Mutating a helical minibinder against a MarR-type protein

The target is an HTH marR-type domain-containing protein from Alphaproteobacteria, possibly just one domain of it: MPYRASSLTEGQTLPDTARETTLKRPRARDNRQPKLALGLLPDLIGYSLRKAQIAVFQNFQNAVAPHDITPGQFGVLILIRENVGLSQSELGSAVGIDRSTMVAVIDRLESRGWVVRAPSPNDRRSYALELSPAGTALVEDLIPRVRAHERTMAKDLNKQEQAILIDLLNRVSRAS

The starting binder has 78 residues: MPYDFDRAFERFERLERRAYRTGERRYSNRAYRLGEEILDELRASGRASRRDLKALELRIDEHLYYGTGYAALRRARR

The binder meets the target with its second and third helices. Helix 2 faces a largely polar stretch that includes the target's Asp98, Ser100, Thr101 and Arg108. Helix 3 runs from the target's Asp68 and Thr70, past Pro71 and Gly72, to a hydrophobic patch around Val95 and Ile97. All structures and effects here come from a prediction model, not from measurement, and real binding may differ. Each round mutates the running best, initially the starting binder.

In round 1, the D61I and L64H variant is likely to bind far less avidly than the running best. Both positions lie on helix 3. The binder's Asp61 hydrogen-bonds to the target's Thr70 and Gly72 backbone, while its Leu64 rests against the target's Gly72, Ile97 and Val105. The variant cannot be placed reliably, so its contacts are unknown. Isoleucine's side chain cannot make those hydrogen bonds, and histidine is rather polar for a greasy surface, so either could be responsible.

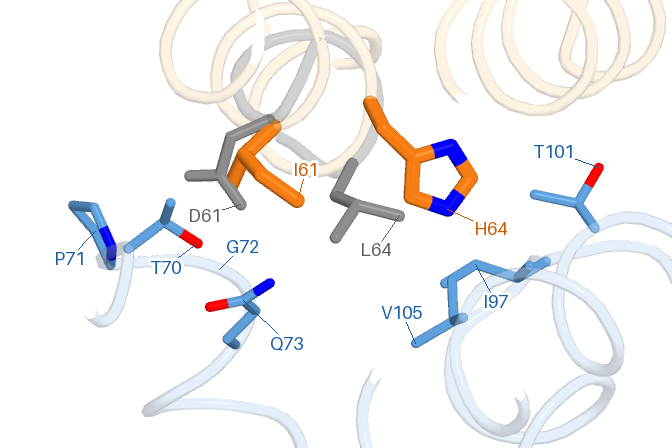
D61I and L64H are laid onto the earlier pose near the target's Thr70, Gly72, Ile97 and Val105, with old side chains gray, new ones orange and target residues blue. Here and below, any dashes link polar atoms that lie close in one sampled model; a bond that most other predictions lack is treated as absent in the text.

The round 2 variant, N29Q with D61Y, is modelled as a much weaker binder. On helix 2, the binder's Asn29 hydrogen-bonds to the target's Asp98 and Thr101. Glutamine lengthens that side chain, while tyrosine puts a bulky ring where the binder's Asp61 meets the target backbone. Again no trustworthy pose emerges, so crowding is only a possible explanation.

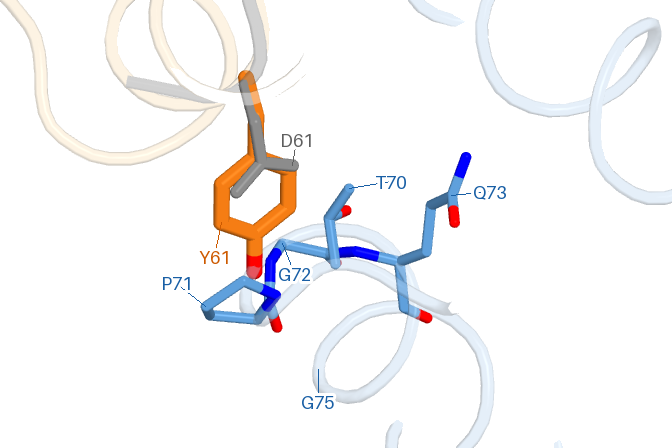
D61Y is laid onto the earlier pose beside the target's Thr70, Pro71, Gly72 and Gln73.

If you make G67L and L73F, as in round 3, predicted binding goes up. Neither helix 3 position has a lasting contact beforehand. The new Leu67 reaches the target's Ile97, while the new Phe73 finds no stable partner. The binder shifts, bringing its Asn29 against the target's Ile97 and the backbone of Gly96 and Asp98. Leucine plausibly buries more hydrophobic surface and steadies the helix better than glycine, though neither mutation is tested alone. Both are carried forward.

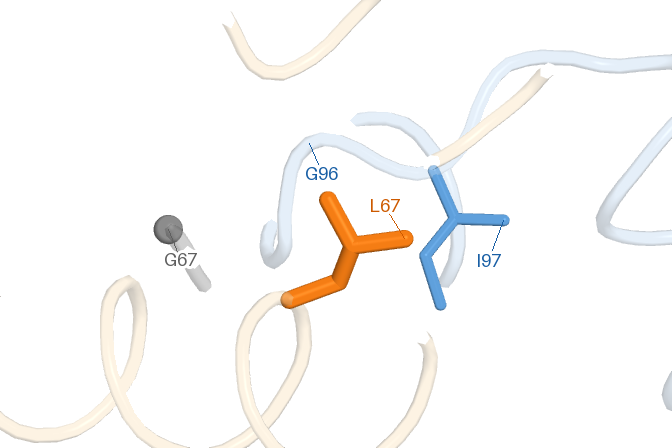
G67L appears beside the target's Gly96 and Ile97, with the old binder laid onto the new pose.

In round 4, R33T with R50M is predicted to be unfavorable for binding. The binder's Arg33, on helix 2, forms a salt bridge with the target's Asp98 and lies across Ser100 and Thr101. The short, neutral threonine keeps only the hydrogen bond to Thr101. Binder position 50 stays out of contact, so the losses at 33 are the likelier cause.

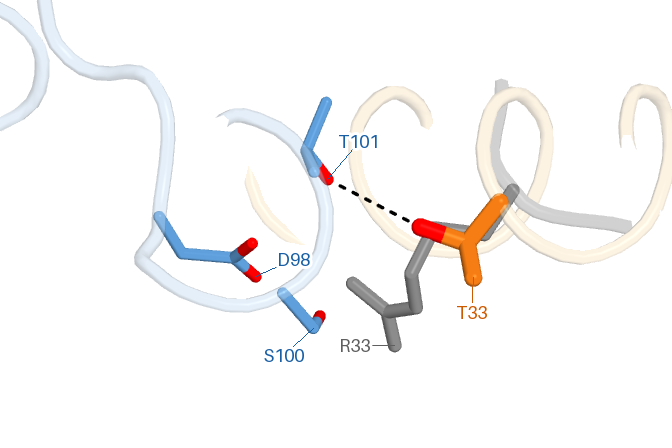
R33T is shown with the target's Asp98, Ser100 and Thr101.

In round 5, the D6I and N29H variant is expected to bind less avidly than the running best. Binder position 6, on helix 1, does not engage the target. The new His29 retains much of what asparagine does, but loses side-chain hydrogen bonds to the target's Thr101 and Asp98 backbone. The ring may fit this loop less well than a small amide, even though the shifted binder gains hydrogen bonds through its Arg25.

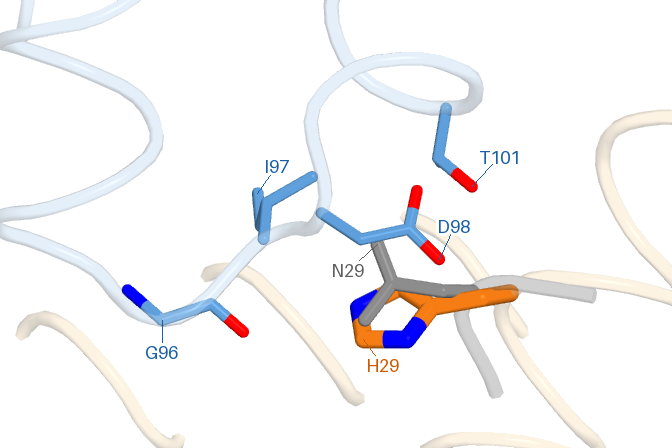
N29H is shown with the target's Gly96, Ile97, Asp98 and Thr101.

Round 6 repeats N29Q and D61Y on the updated running best, and the modelled complex suggests a far weaker binder. By now the binder's Asn29 and Asp61 both hydrogen-bond to target backbone, an arrangement that probably leaves little room for longer side chains. With no dependable pose for the variant, the blame cannot be divided.

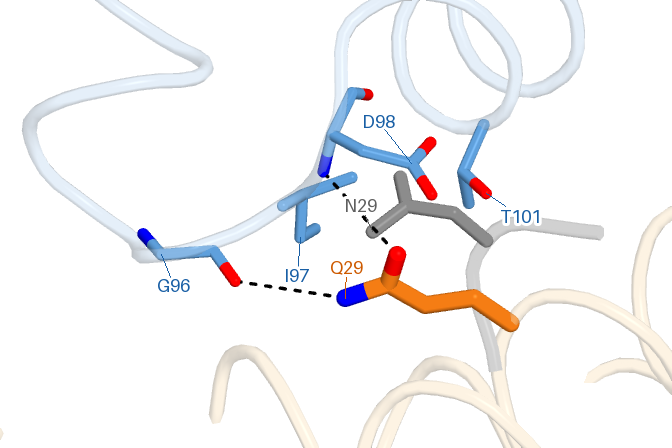
N29Q is shown beside the target's Gly96, Ile97, Asp98 and Thr101.

Make R33E and A71K, as in round 7, and computed binding drops steeply. The new Glu33 still hydrogen-bonds to the target's Thr101 and adds a bond to Ser100, but it faces Asp98 with a repelling charge. On helix 3, the binder's Ala71 touches the target's Val95, a contact that lysine loses as the pose moves. Both changes may contribute.

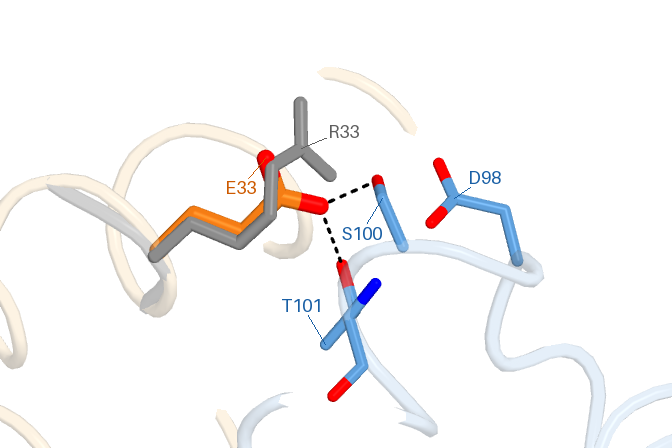
R33E is shown with the target's Asp98, Ser100 and Thr101.

In round 8, D40Q with R77E is predicted to be roughly neutral for binding. The binder's Asp40, on helix 2, has a salt bridge with the target's Arg108, which glutamine only grazes. Near the binder's end, the new Glu77 gains contact with the target's Arg174. The loss and gain may cancel, or both may be minor. Neither mutation is kept.

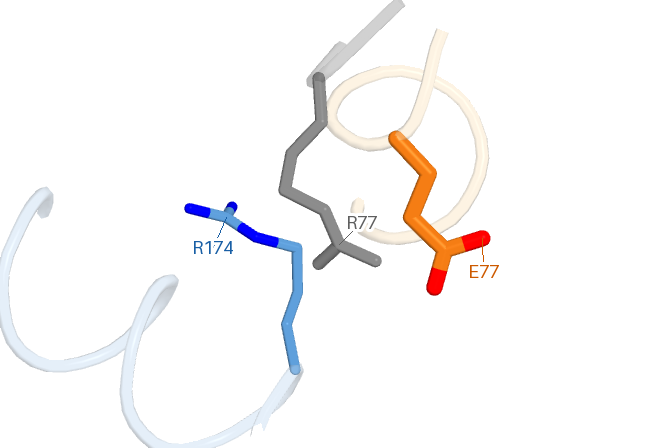
R77E appears near the target's Arg174, with the old binder laid onto the new pose.

In round 9, the R25N and E36M variant is expected to bind more avidly than the running best. Both sit on helix 2. The binder's Arg25 leans on the target's Gly96, which asparagine scarcely reaches. The new Met36 gives up a salt bridge with the target's Arg108 and lies against that residue instead, perhaps exploiting arginine's hydrocarbon stem. A shift also brings the binder's Glu62 to the target's Phe57. These contacts do not clearly explain the gain. Both mutations are carried forward.

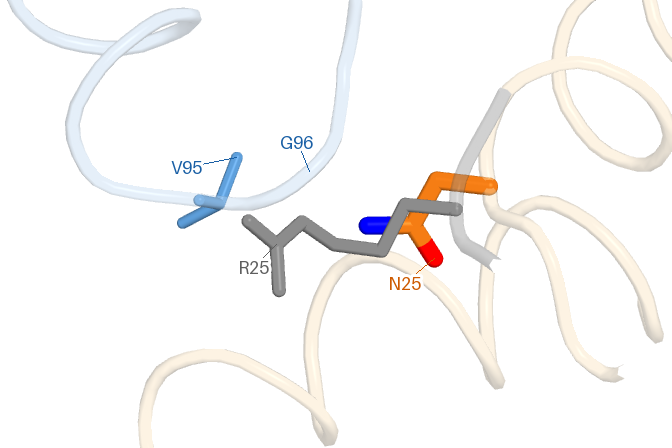
R25N is shown beside the target's Val95 and Gly96.

The round 10 variant, E16A with D61N, seems a much weaker binder when modelled with the target. Binder position 16, on helix 1, is out of contact before and after. The new Asn61 keeps the hydrogen bond to the target's Thr70 but loses the one to the Gly72 backbone. Backbone amides near the start of a helix often favor a negative partner, which may be why even this similar, neutral side chain substitutes poorly. An effect of E16A on the binder's fold is not excluded.

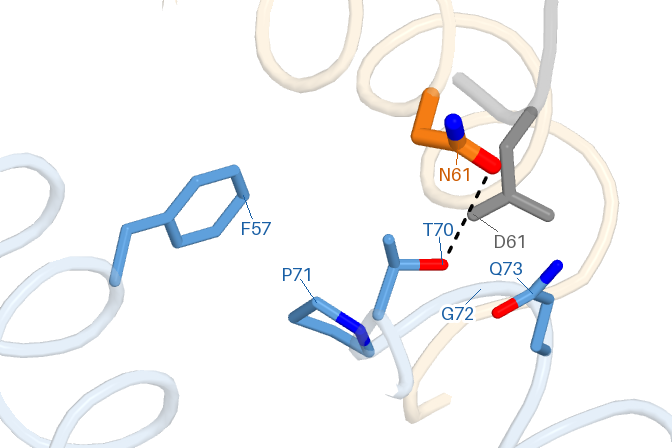
D61N is shown with the target's Phe57, Thr70, Pro71, Gly72 and Gln73.

If you make E16Y and N25T, as in round 11, predicted binding goes down. The new Tyr16 has no target partner, and the new Thr25 only brushes the target's Gly96, as asparagine does. The pose shifts and the binder's Leu58 meets the target's Thr70, but nothing in the contacts accounts for the decline.

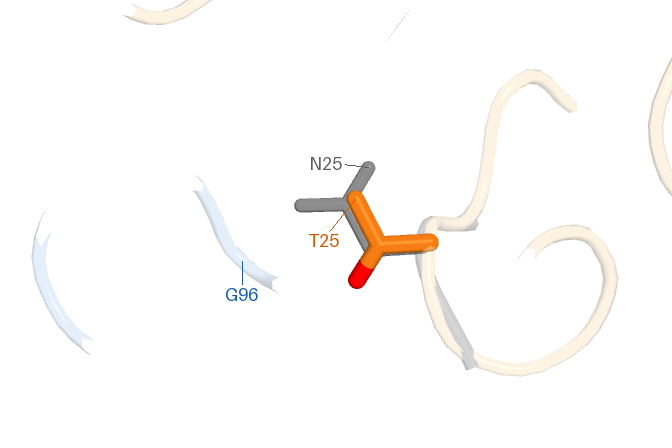
N25T is shown beside the target's Gly96.

In round 12, E16L with A71L is computed to be strongly unfavorable for binding. Binder position 16 again stays off the interface. At binder position 71, leucine loses alanine's contact with the target's Val95, and the pose moves. Lysine did likewise, which suggests that this spot suits a small residue. However, every variant replacing the binder's Glu16 also fares worse, so an indirect role for it remains possible.

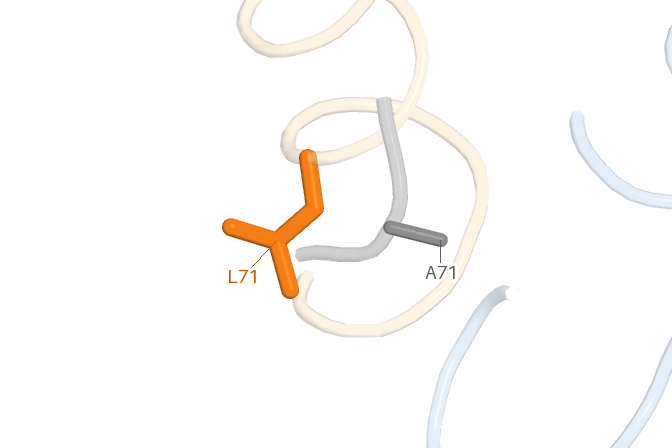
A71L is shown with the old binder laid onto the new pose and no target residue near enough to draw.

In round 13, the R33K and D40R variant is predicted to bind far less avidly than the running best. The new Lys33 remains positive, yet it contacts only the target's Ser100, giving up Asp98 and Thr101. Arginine's reach and broad guanidinium group therefore seem to matter beyond charge. Meanwhile the new Arg40 loses the salt bridge to the target's Arg108 and may be repelled by it.

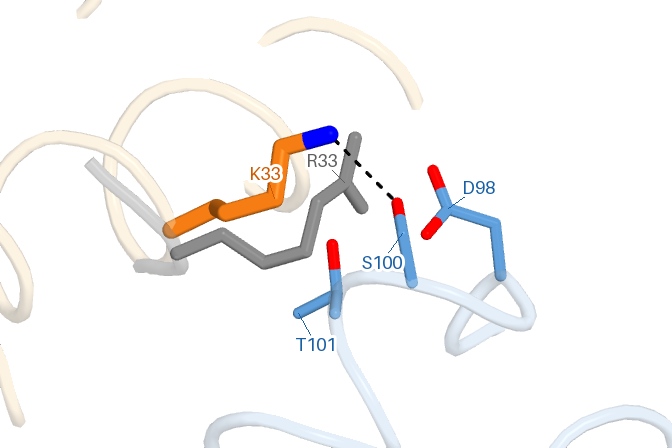
R33K is shown with the target's Asp98, Ser100 and Thr101.

The round 14 variant, Y65F with T68L, is modelled as a stronger binder. On helix 3, the binder's Tyr65 touches the target's Pro71, whereas phenylalanine also reaches Phe57 and Gly72. The binder's Thr68 touches the target's Leu79, whereas leucine settles among Gly72, Gly75, Val76 and Val95. Each mutation removes a hydroxyl from a largely nonpolar region, and the target's glycines probably leave room for close hydrophobic packing. The pair is carried forward.

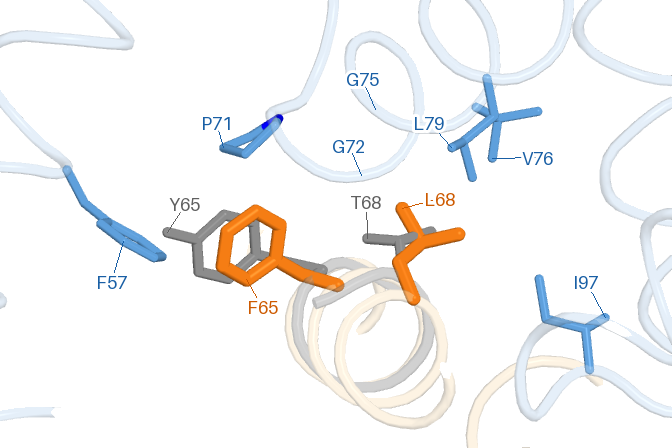
Y65F and T68L are shown with the target's Phe57, Pro71, Gly72, Gly75, Val76 and Leu79.

Make R33K and K54D, as in round 15, and expected binding falls sharply. The new Lys33 again holds only the target's Ser100. On helix 3, the binder's Lys54 has a salt bridge with the target's Asp68, and aspartate turns that attraction into repulsion. In the shifted pose the binder's Arg50 takes over the pairing, but its Asp40 parts from the target's Arg108, and the compensation appears insufficient.

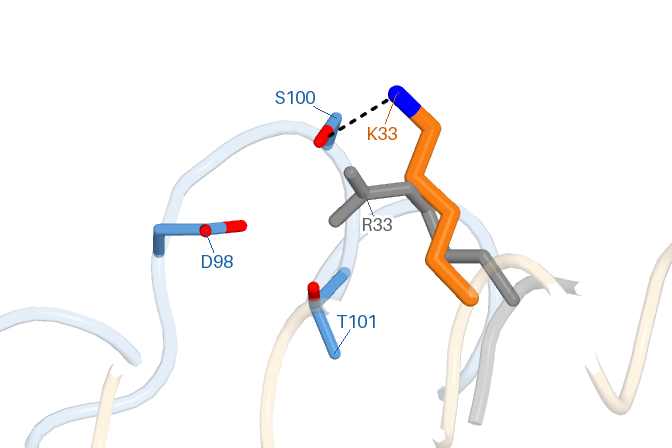
R33K is drawn beside the target's Asp98, Ser100 and Thr101.

In round 16, L39Y with F73A is computed to be about neutral for binding. The binder's Phe73 has by now come to rest against the target's Arg174, and alanine removes that contact. On helix 2, the new Tyr39 just skims the target's Arg108, where leucine had no partner. Both contacts are probably peripheral, although their effects could offset. The running best is unchanged.

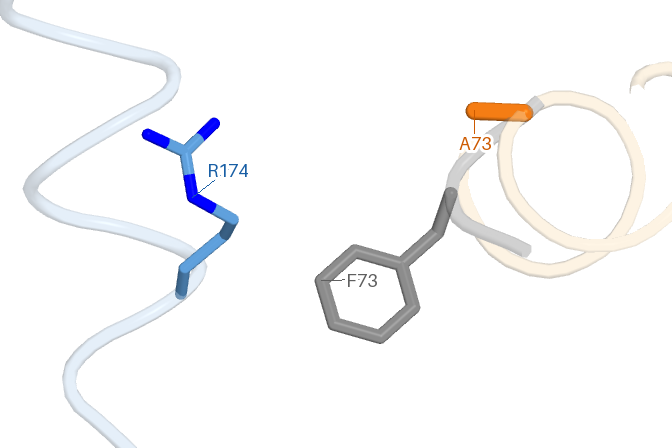
F73A is shown near the target's Arg174.

In round 17, the F65Y and L68S variant is expected to bind much less avidly than the running best. The restored Tyr65 keeps phenylalanine's contacts with the target's Phe57, Pro71 and Gly72. The small, polar Ser68, however, leaves the target's Gly72, Gly75 and Val76 and hardly reaches Val95. That points to lost packing at binder position 68 as the main cause, without isolating it.

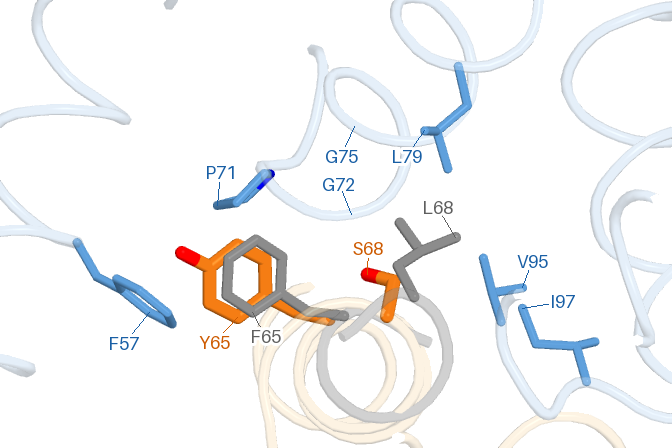
F65Y and L68S are shown with the target's Phe57, Pro71, Gly72, Gly75 and Val95.

The round 18 variant, D40N with L64I, appears a weaker binder in the modelled complex. The neutral Asn40 loses the salt bridge to the target's Arg108. The new Ile64 keeps the target's Val105 but exchanges Gly72 and Val76 for Ile97, perhaps because it branches closer to the backbone. The binder's Glu57 pairs with the target's Arg108 after a shift, apparently without making up the difference.

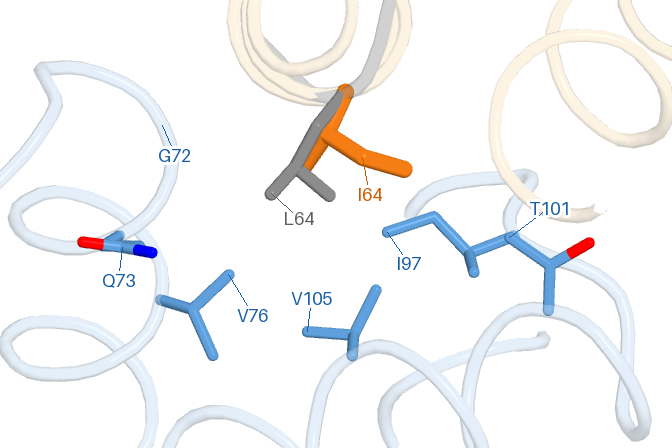
L64I is shown with the target's Gly72, Val76, Ile97 and Val105.

The overall best is the round 14 design, which carries R25N, E36M, Y65F, G67L, T68L and L73F. It has a confidently modelled interface and is predicted to bind far better than the start.

Its sequence is: MPYDFDRAFERFERLERRAYRTGENRYSNRAYRLGMEILDELRASGRASRRDLKALELRIDEHLFYLLGYAAFRRARR

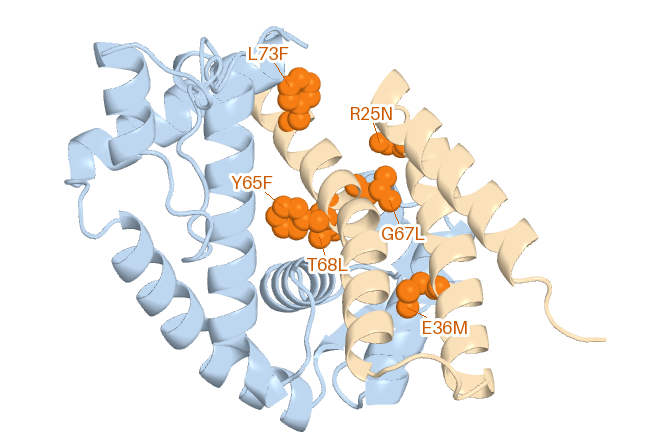
The final complex shows the target in pale blue and the binder in pale orange, with side chains that differ from the start as orange spheres.

Because mutations come in pairs, the lessons for single positions are inferences. On helix 3, the predictions favor a hydrophobic face: leucines at 64, 67 and 68 over the target's Gly72, Gly75, Val76, Val95 and Ile97, an aromatic ring at 65 against its Phe57 and Pro71, and a small alanine at 71. Beside this face they favor precise polar contacts, with the binder's Asp61 at the target's Thr70 and Gly72, and the binder's Asn29 and Arg33 at the target's Asp98 and Thr101. The best design also sets lysine at 54 against the target's Asp68, and methionine at 36 and aspartate at 40 against its Arg108, though binder positions 40 and 73 show some tolerance. The predictions disfavor replacing the binder's Asn29, Arg33 or Asp61 even with close relatives, enlarging position 71, putting a small polar residue at 68, or turning a salt bridge into a pair of like charges.